# Pairing a minibinder with the TonB C-terminal domain

An exposed β-strand edge needs hydrogen-bond partners in the right register. At this site, a binder must supply them while also fitting hydrophobic side chains and nearby arginines. The target is the C-terminal region of TonB from Epilithonimonas, and the binder has 66 residues.

Target sequence: MKKILLLFVLLFSVTAFSQEKNENEVFEAVDKAATFEGGISSFRNEFAKNVDTKKVQGKGTFRTVMTFVVEKDGTISELKANGENQSFNEQAVKAMKKIKTKWSPAKKDGTTVRSRFKFPAAINI

Starting binder: SPPVLILRLFPDFYTPEQEELFDAVYEAMKTPDPAFLRRLKRIVEEYQDRGDPAAMLRAVRELAAQ

All structures and binding outcomes here are computational estimates, and none has been measured.

In the starting model, a short binder strand pairs with the target strand running from P120 to N124. The binder's first helix lies against target T61 to R63, and its second approaches target R44. Each mutant is built on the best design so far and compared with it, and its mutations are kept only if predicted binding improves.

## The strand and the first helix

Should I prioritize L5R with F22H when choosing binders to make? No, predicted binding falls sharply. Binder L5, on the strand, sits among target A48, V51, F88 and I123, while F22, on the first helix, covers target R63 and P120 to A122. The mutant has no reliable docked structure. Putting a charge and a polar ring into largely hydrophobic surroundings is a plausible cause, though their effects cannot be separated.

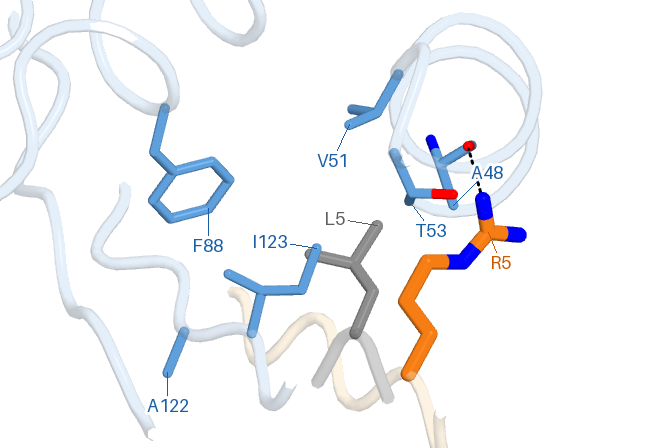
L5R near target A48, V51, F88 and I123, with the old side chain gray, the new one orange and target residues blue. Dashes in these pictures mark polar contacts in a single prediction; the text goes by what most predictions agree on, which may be fewer bonds.

Is F22Y an upgrade over the best design so far? No, it is a predicted downgrade. Tyrosine adds only a hydroxyl to the binder ring that rests on target R63, P120, A121 and A122, yet the complex can no longer be modelled with confidence. This single mutation suggests that the spot has little room, or no partner, for a polar group.

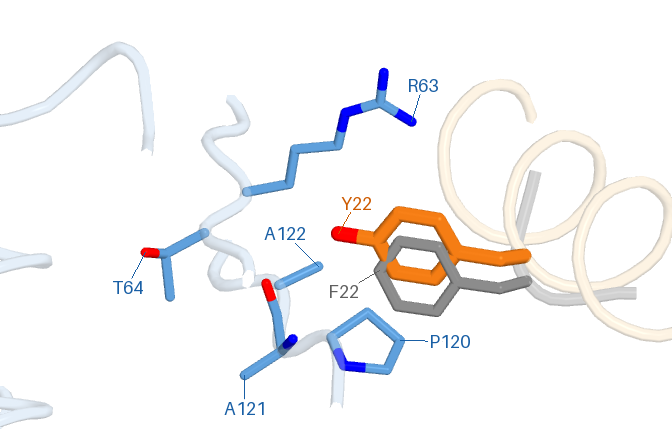
F22Y laid onto the earlier design's pose, near target R63, P120, A121 and A122.

Is the mutant with L9A and D23F going to bind worse? Yes, it is predicted to bind much worse. Binder L9, just past the strand, contacts target I40, F43 and F119, and binder D23 forms a salt bridge with target R63. Alanine offers less hydrophobic surface, and phenylalanine cannot pair with a charge. Either change could explain why no dependable binding arrangement emerges.

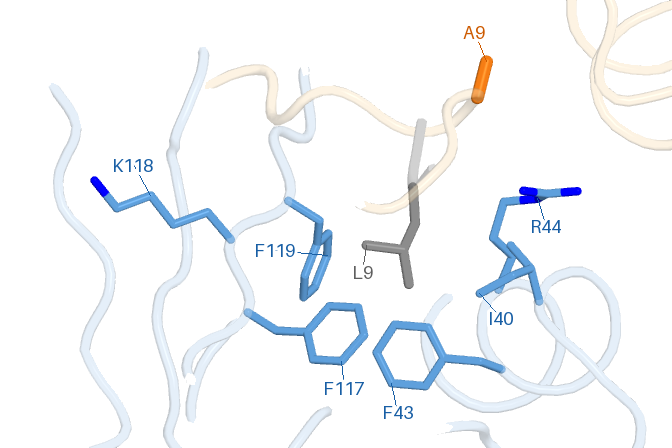
L9A laid onto the earlier design's pose, near target I40, F43 and F119.

## The strand and the loop that follows it

Relative to the best design so far, does I6K with F13Q bind more tightly or more loosely? Far more loosely, by prediction, and its placement is uncertain. Binder I6 makes a backbone hydrogen bond with target A122, while loop residue F13 has no consistent target contact. Lysine has the same backbone groups as isoleucine, so the old contacts do not explain the loss. Removing these hydrophobic side chains may unsettle the binder's own fold.

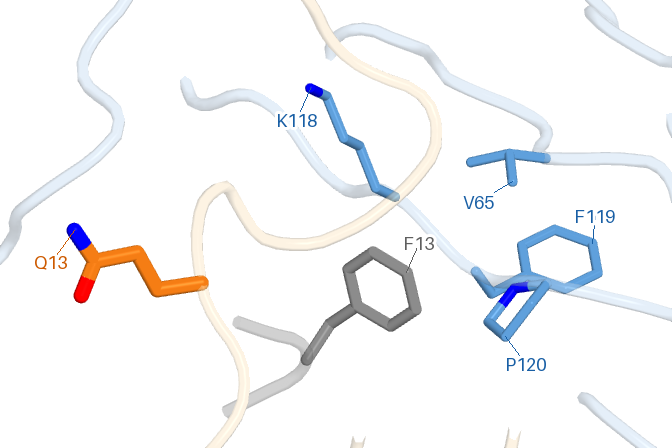
F13Q laid onto the earlier design's pose, near target V65, K118, F119 and P120.

Weaker or stronger: the binder with L5H and F13S? Weaker, in the prediction. Histidine replaces the leucine that nestles against target A48, V51, F88 and I123, and the model finds no trustworthy fit. A polar ring may suit that patch poorly, but the binder also loses its aromatic loop residue, so the cause remains open.

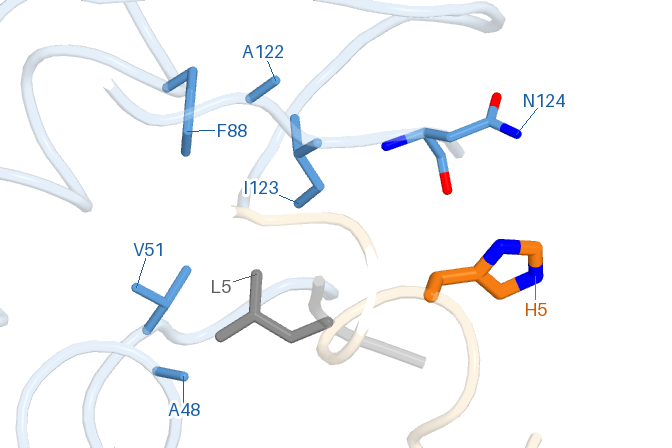
L5H near target A48, V51, F88 and I123.

Does V4N with L7W deserve priority? No, computed binding drops steeply. Binder V4 pairs through its backbone with target N124, and L7 lies against target F47, A48 and A121. The mutant cannot be placed reliably. Tryptophan may be too bulky for the space, and asparagine generally favors a strand less than valine does.

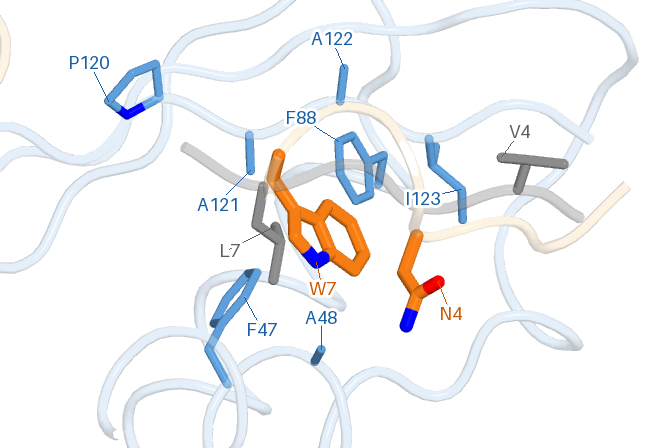
L7W and V4N, with target F47, A48, F88 and P120 to I123.

Would Y14Q with M29I be an upgrade? No, the prediction is a downgrade, with no convincing bound structure. Binder Y14 leans on target K118 from the loop. M29, on the first helix, touches target T61, A122 and I123 and makes backbone hydrogen bonds with target T61 and N124. Glutamine gives up a flat aromatic surface, while branched isoleucine may fit less well than flexible methionine.

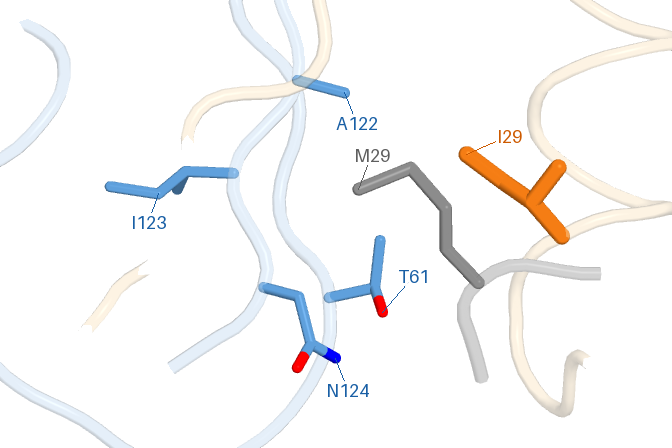
M29I near target T61, A122, I123 and N124.

## Around target N124 and P120

Will V4D with R8L bind the target worse? No, it is expected to bind better. Both binder strand positions keep their backbone hydrogen bonds, D4 with target N124 and L8 with target P120. Elsewhere, binder E45 comes into contact with target R44 as binder Q48 loses that contact. Removing an arginine may help near a target surface that carries positive charges, but neither mutation is tested alone. Both are carried forward.

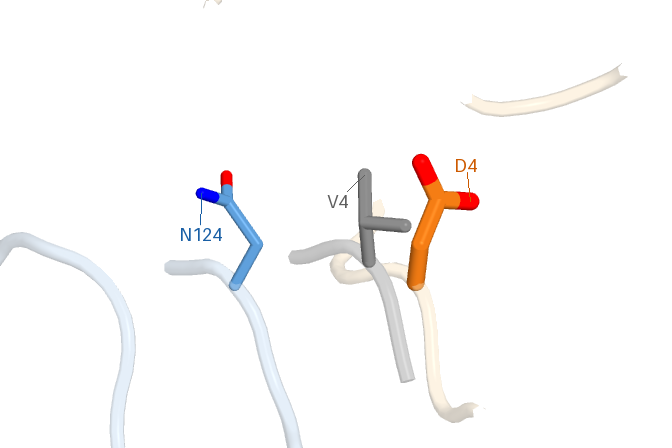
V4D beside target N124.

Is L37F a tighter or a looser binder than the best design so far? Neither; predicted affinity is about the same. Binder L37, on the second helix, rests against target N124, whereas phenylalanine only grazes it. Binder L8 meanwhile gains contact with target P120. The larger ring appears to offer no net advantage, and leucine stays.

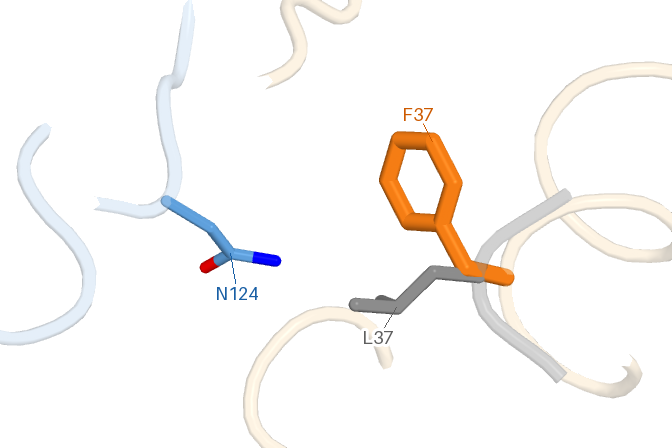
L37F beside target N124.

Weaker or stronger: the binder with L7M and Q18Y? Stronger, as modelled. In the best design so far, binder L7 touches target R44, F47, F119 and A121, and methionine keeps those neighbors. On the first helix, Q18 has no lasting target contact, but Y18 settles against target P120, as does binder L8. Aromatic rings often sit well on proline, which could explain the gain, although methionine may contribute too. Both mutations are kept.

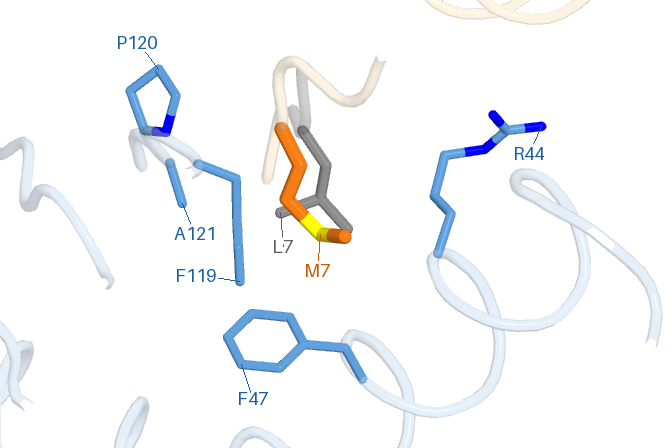
L7M among target R44, F47, F119, P120 and A121.

## The helices and the paired strand

Should K30L with Q48K move up the order for making? No, predicted binding falls a long way. Binder K30 only brushes target T61, and leucine makes fuller contact. Binder Q48 skims target I40 and R44; lysine makes a backbone hydrogen bond with R44 but brings a positive charge close to it. Binder D49 gains a hydrogen bond to target S41, while L8 and M29 lose their backbone bonds to target P120 and N124. Charge repulsion may be disturbing the interface, though K30L could share responsibility.

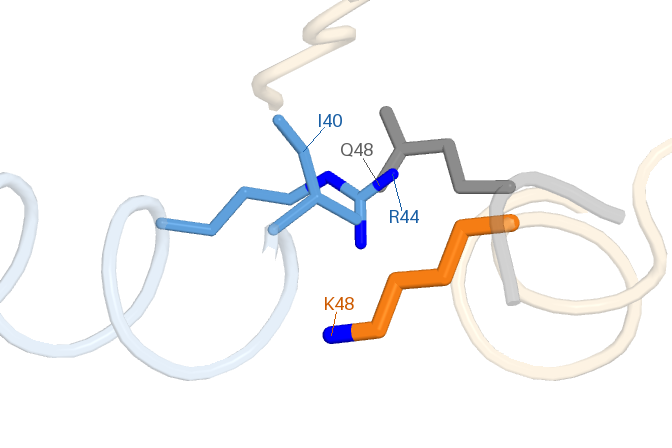
Q48K near target I40 and R44.

Is D4I an upgrade on the best design so far? Yes, a large one in the prediction. Binder position 4 keeps its backbone hydrogen bond with target N124, and the only other change is that binder M29 loses side-chain packing with target T61, so the contacts do not explain the gain. Isoleucine favors strands much more than aspartate does and may steady the pairing. If so, the earlier V4D and R8L pair may have improved despite its aspartate. I4 is carried forward.

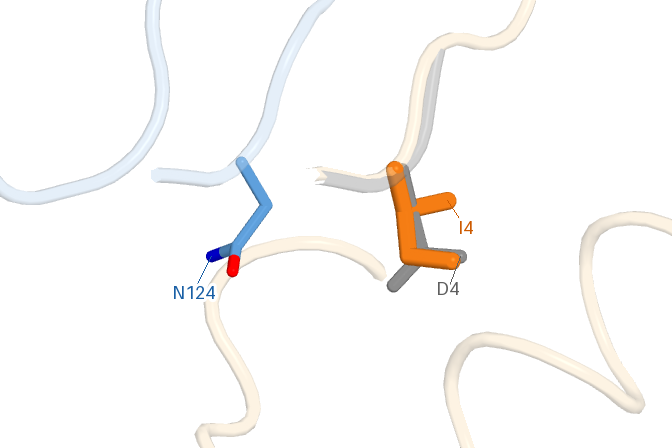
D4I beside target N124.

Is M7G with E45S likely to bind worse? Yes, the model says worse. Binder M7 lies against target R44, F47 and F119, while glycine makes only glancing contacts. Binder E45 forms a salt bridge with target R44, which serine trades for a backbone hydrogen bond. Binder F10 gains a backbone bond with target K118, but L8, L9 and Y14 each lose contacts. Lost hydrophobic bulk and lost charge pairing are both reasonable explanations.

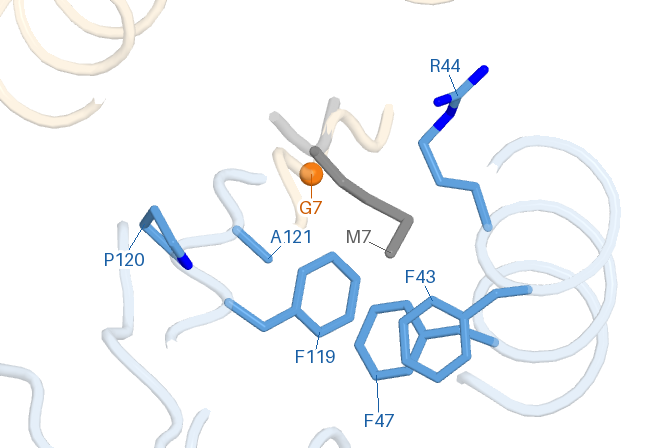
M7G near target F43, R44, F47, F119, P120 and A121.

Compared with the best design so far, is I4S with I6V tighter or looser? Looser, according to the calculation. The binder's backbone bonds to target N124 and A122 both survive, and binder M7 even gains contact with target A121. The contacts therefore give no clear cause. Serine may support the strand less well than isoleucine, consistent with the D4I result, but shortening position 6 could also matter.

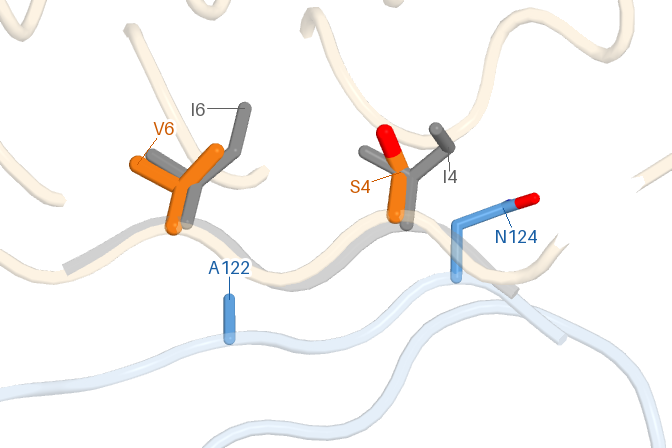
I4S and I6V beside target N124 and A122.

## The patch around target V51

Weaker or stronger: the binder with L5Y and Y26E? Much weaker, by prediction. Binder L5 now contacts target F47, A48, V51 and F88; tyrosine reaches I123 but loses both phenylalanines. Binder Y26 lies across target T61 to R63 and hydrogen-bonds to the T61 backbone, whereas glutamate merely grazes target V65. The binder shifts, and its M29 loses backbone bonds with target T61 and N124. Both the strand and the first helix seem to lose their seating.

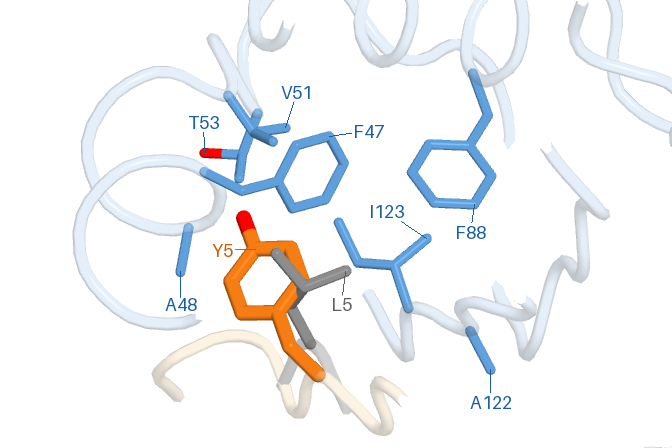
L5Y near target F47, A48, V51, F88 and I123.

Should I prioritize L5Q with E45A? No, expected binding falls heavily. Binder Q5 hydrogen-bonds to the backbone of target A48 and touches A48, V51 and I123, but loses leucine's contacts with target F47 and F88. Alanine removes binder E45's salt bridge with target R44, and binder Y26 loses its hydrogen bond to target T61. The new bond apparently cannot make up for these losses, though neither mutation can be blamed alone.

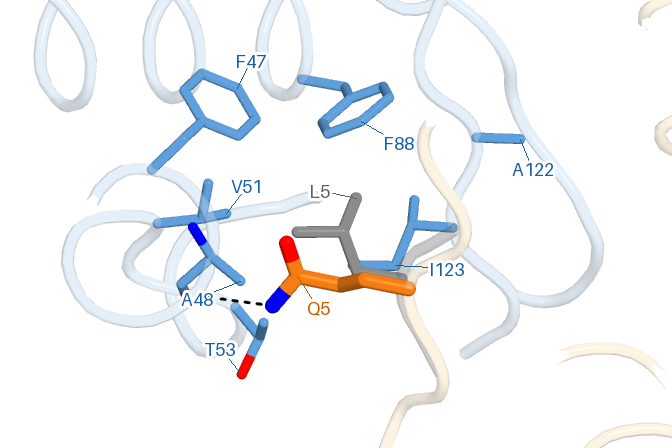
L5Q near target F47, A48, V51, F88 and I123.

## What the site asks of a binder

The best design overall carries V4I, L7M, R8L and Q18Y. It has a confidently modelled interface and is predicted to bind far better than the starting binder.

Final binder: SPPILIMLLFPDFYTPEYEELFDAVYEAMKTPDPAFLRRLKRIVEEYQDRGDPAAMLRAVRELAAQ

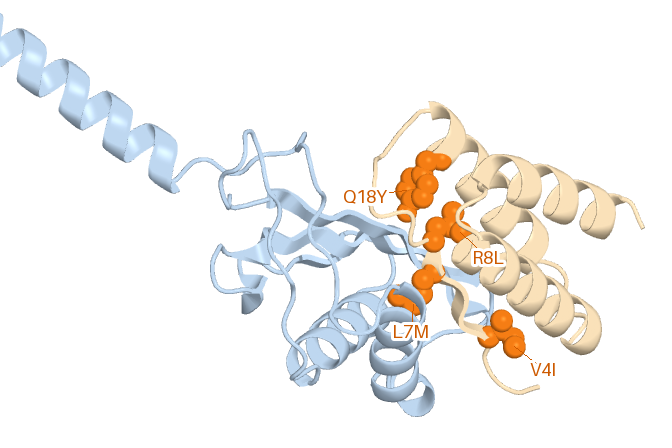
The final complex, with the target pale blue, the binder pale orange and side chains that differ from the start as orange spheres.

The predictions favor a hydrophobic binder strand whose positions 4, 6 and 8 pair with the backbone of target N124, A122 and P120. Isoleucine at position 4 has the clearest individual support. Binder L5 fits the patch around target V51 and F88, M7 meets target F47 and F119, and L9 covers target I40 and F43.

On the first helix, the favored arrangement places binder Y18 and F22 against target P120, Y26 along target T61 to R63, and M29 beside target A122 and I123. Acidic side chains at binder positions 23, 45 and 49 complement target R63 and R44.

The predictions argue against tyrosine at binder position 22 and aspartate in place of I4. With less certainty, because these changes come in pairs, they also disfavor polar or charged replacements for binder L5, very small or very bulky residues at position 7, trimming L9, removing the salt bridges and adding positive charge beside target R44.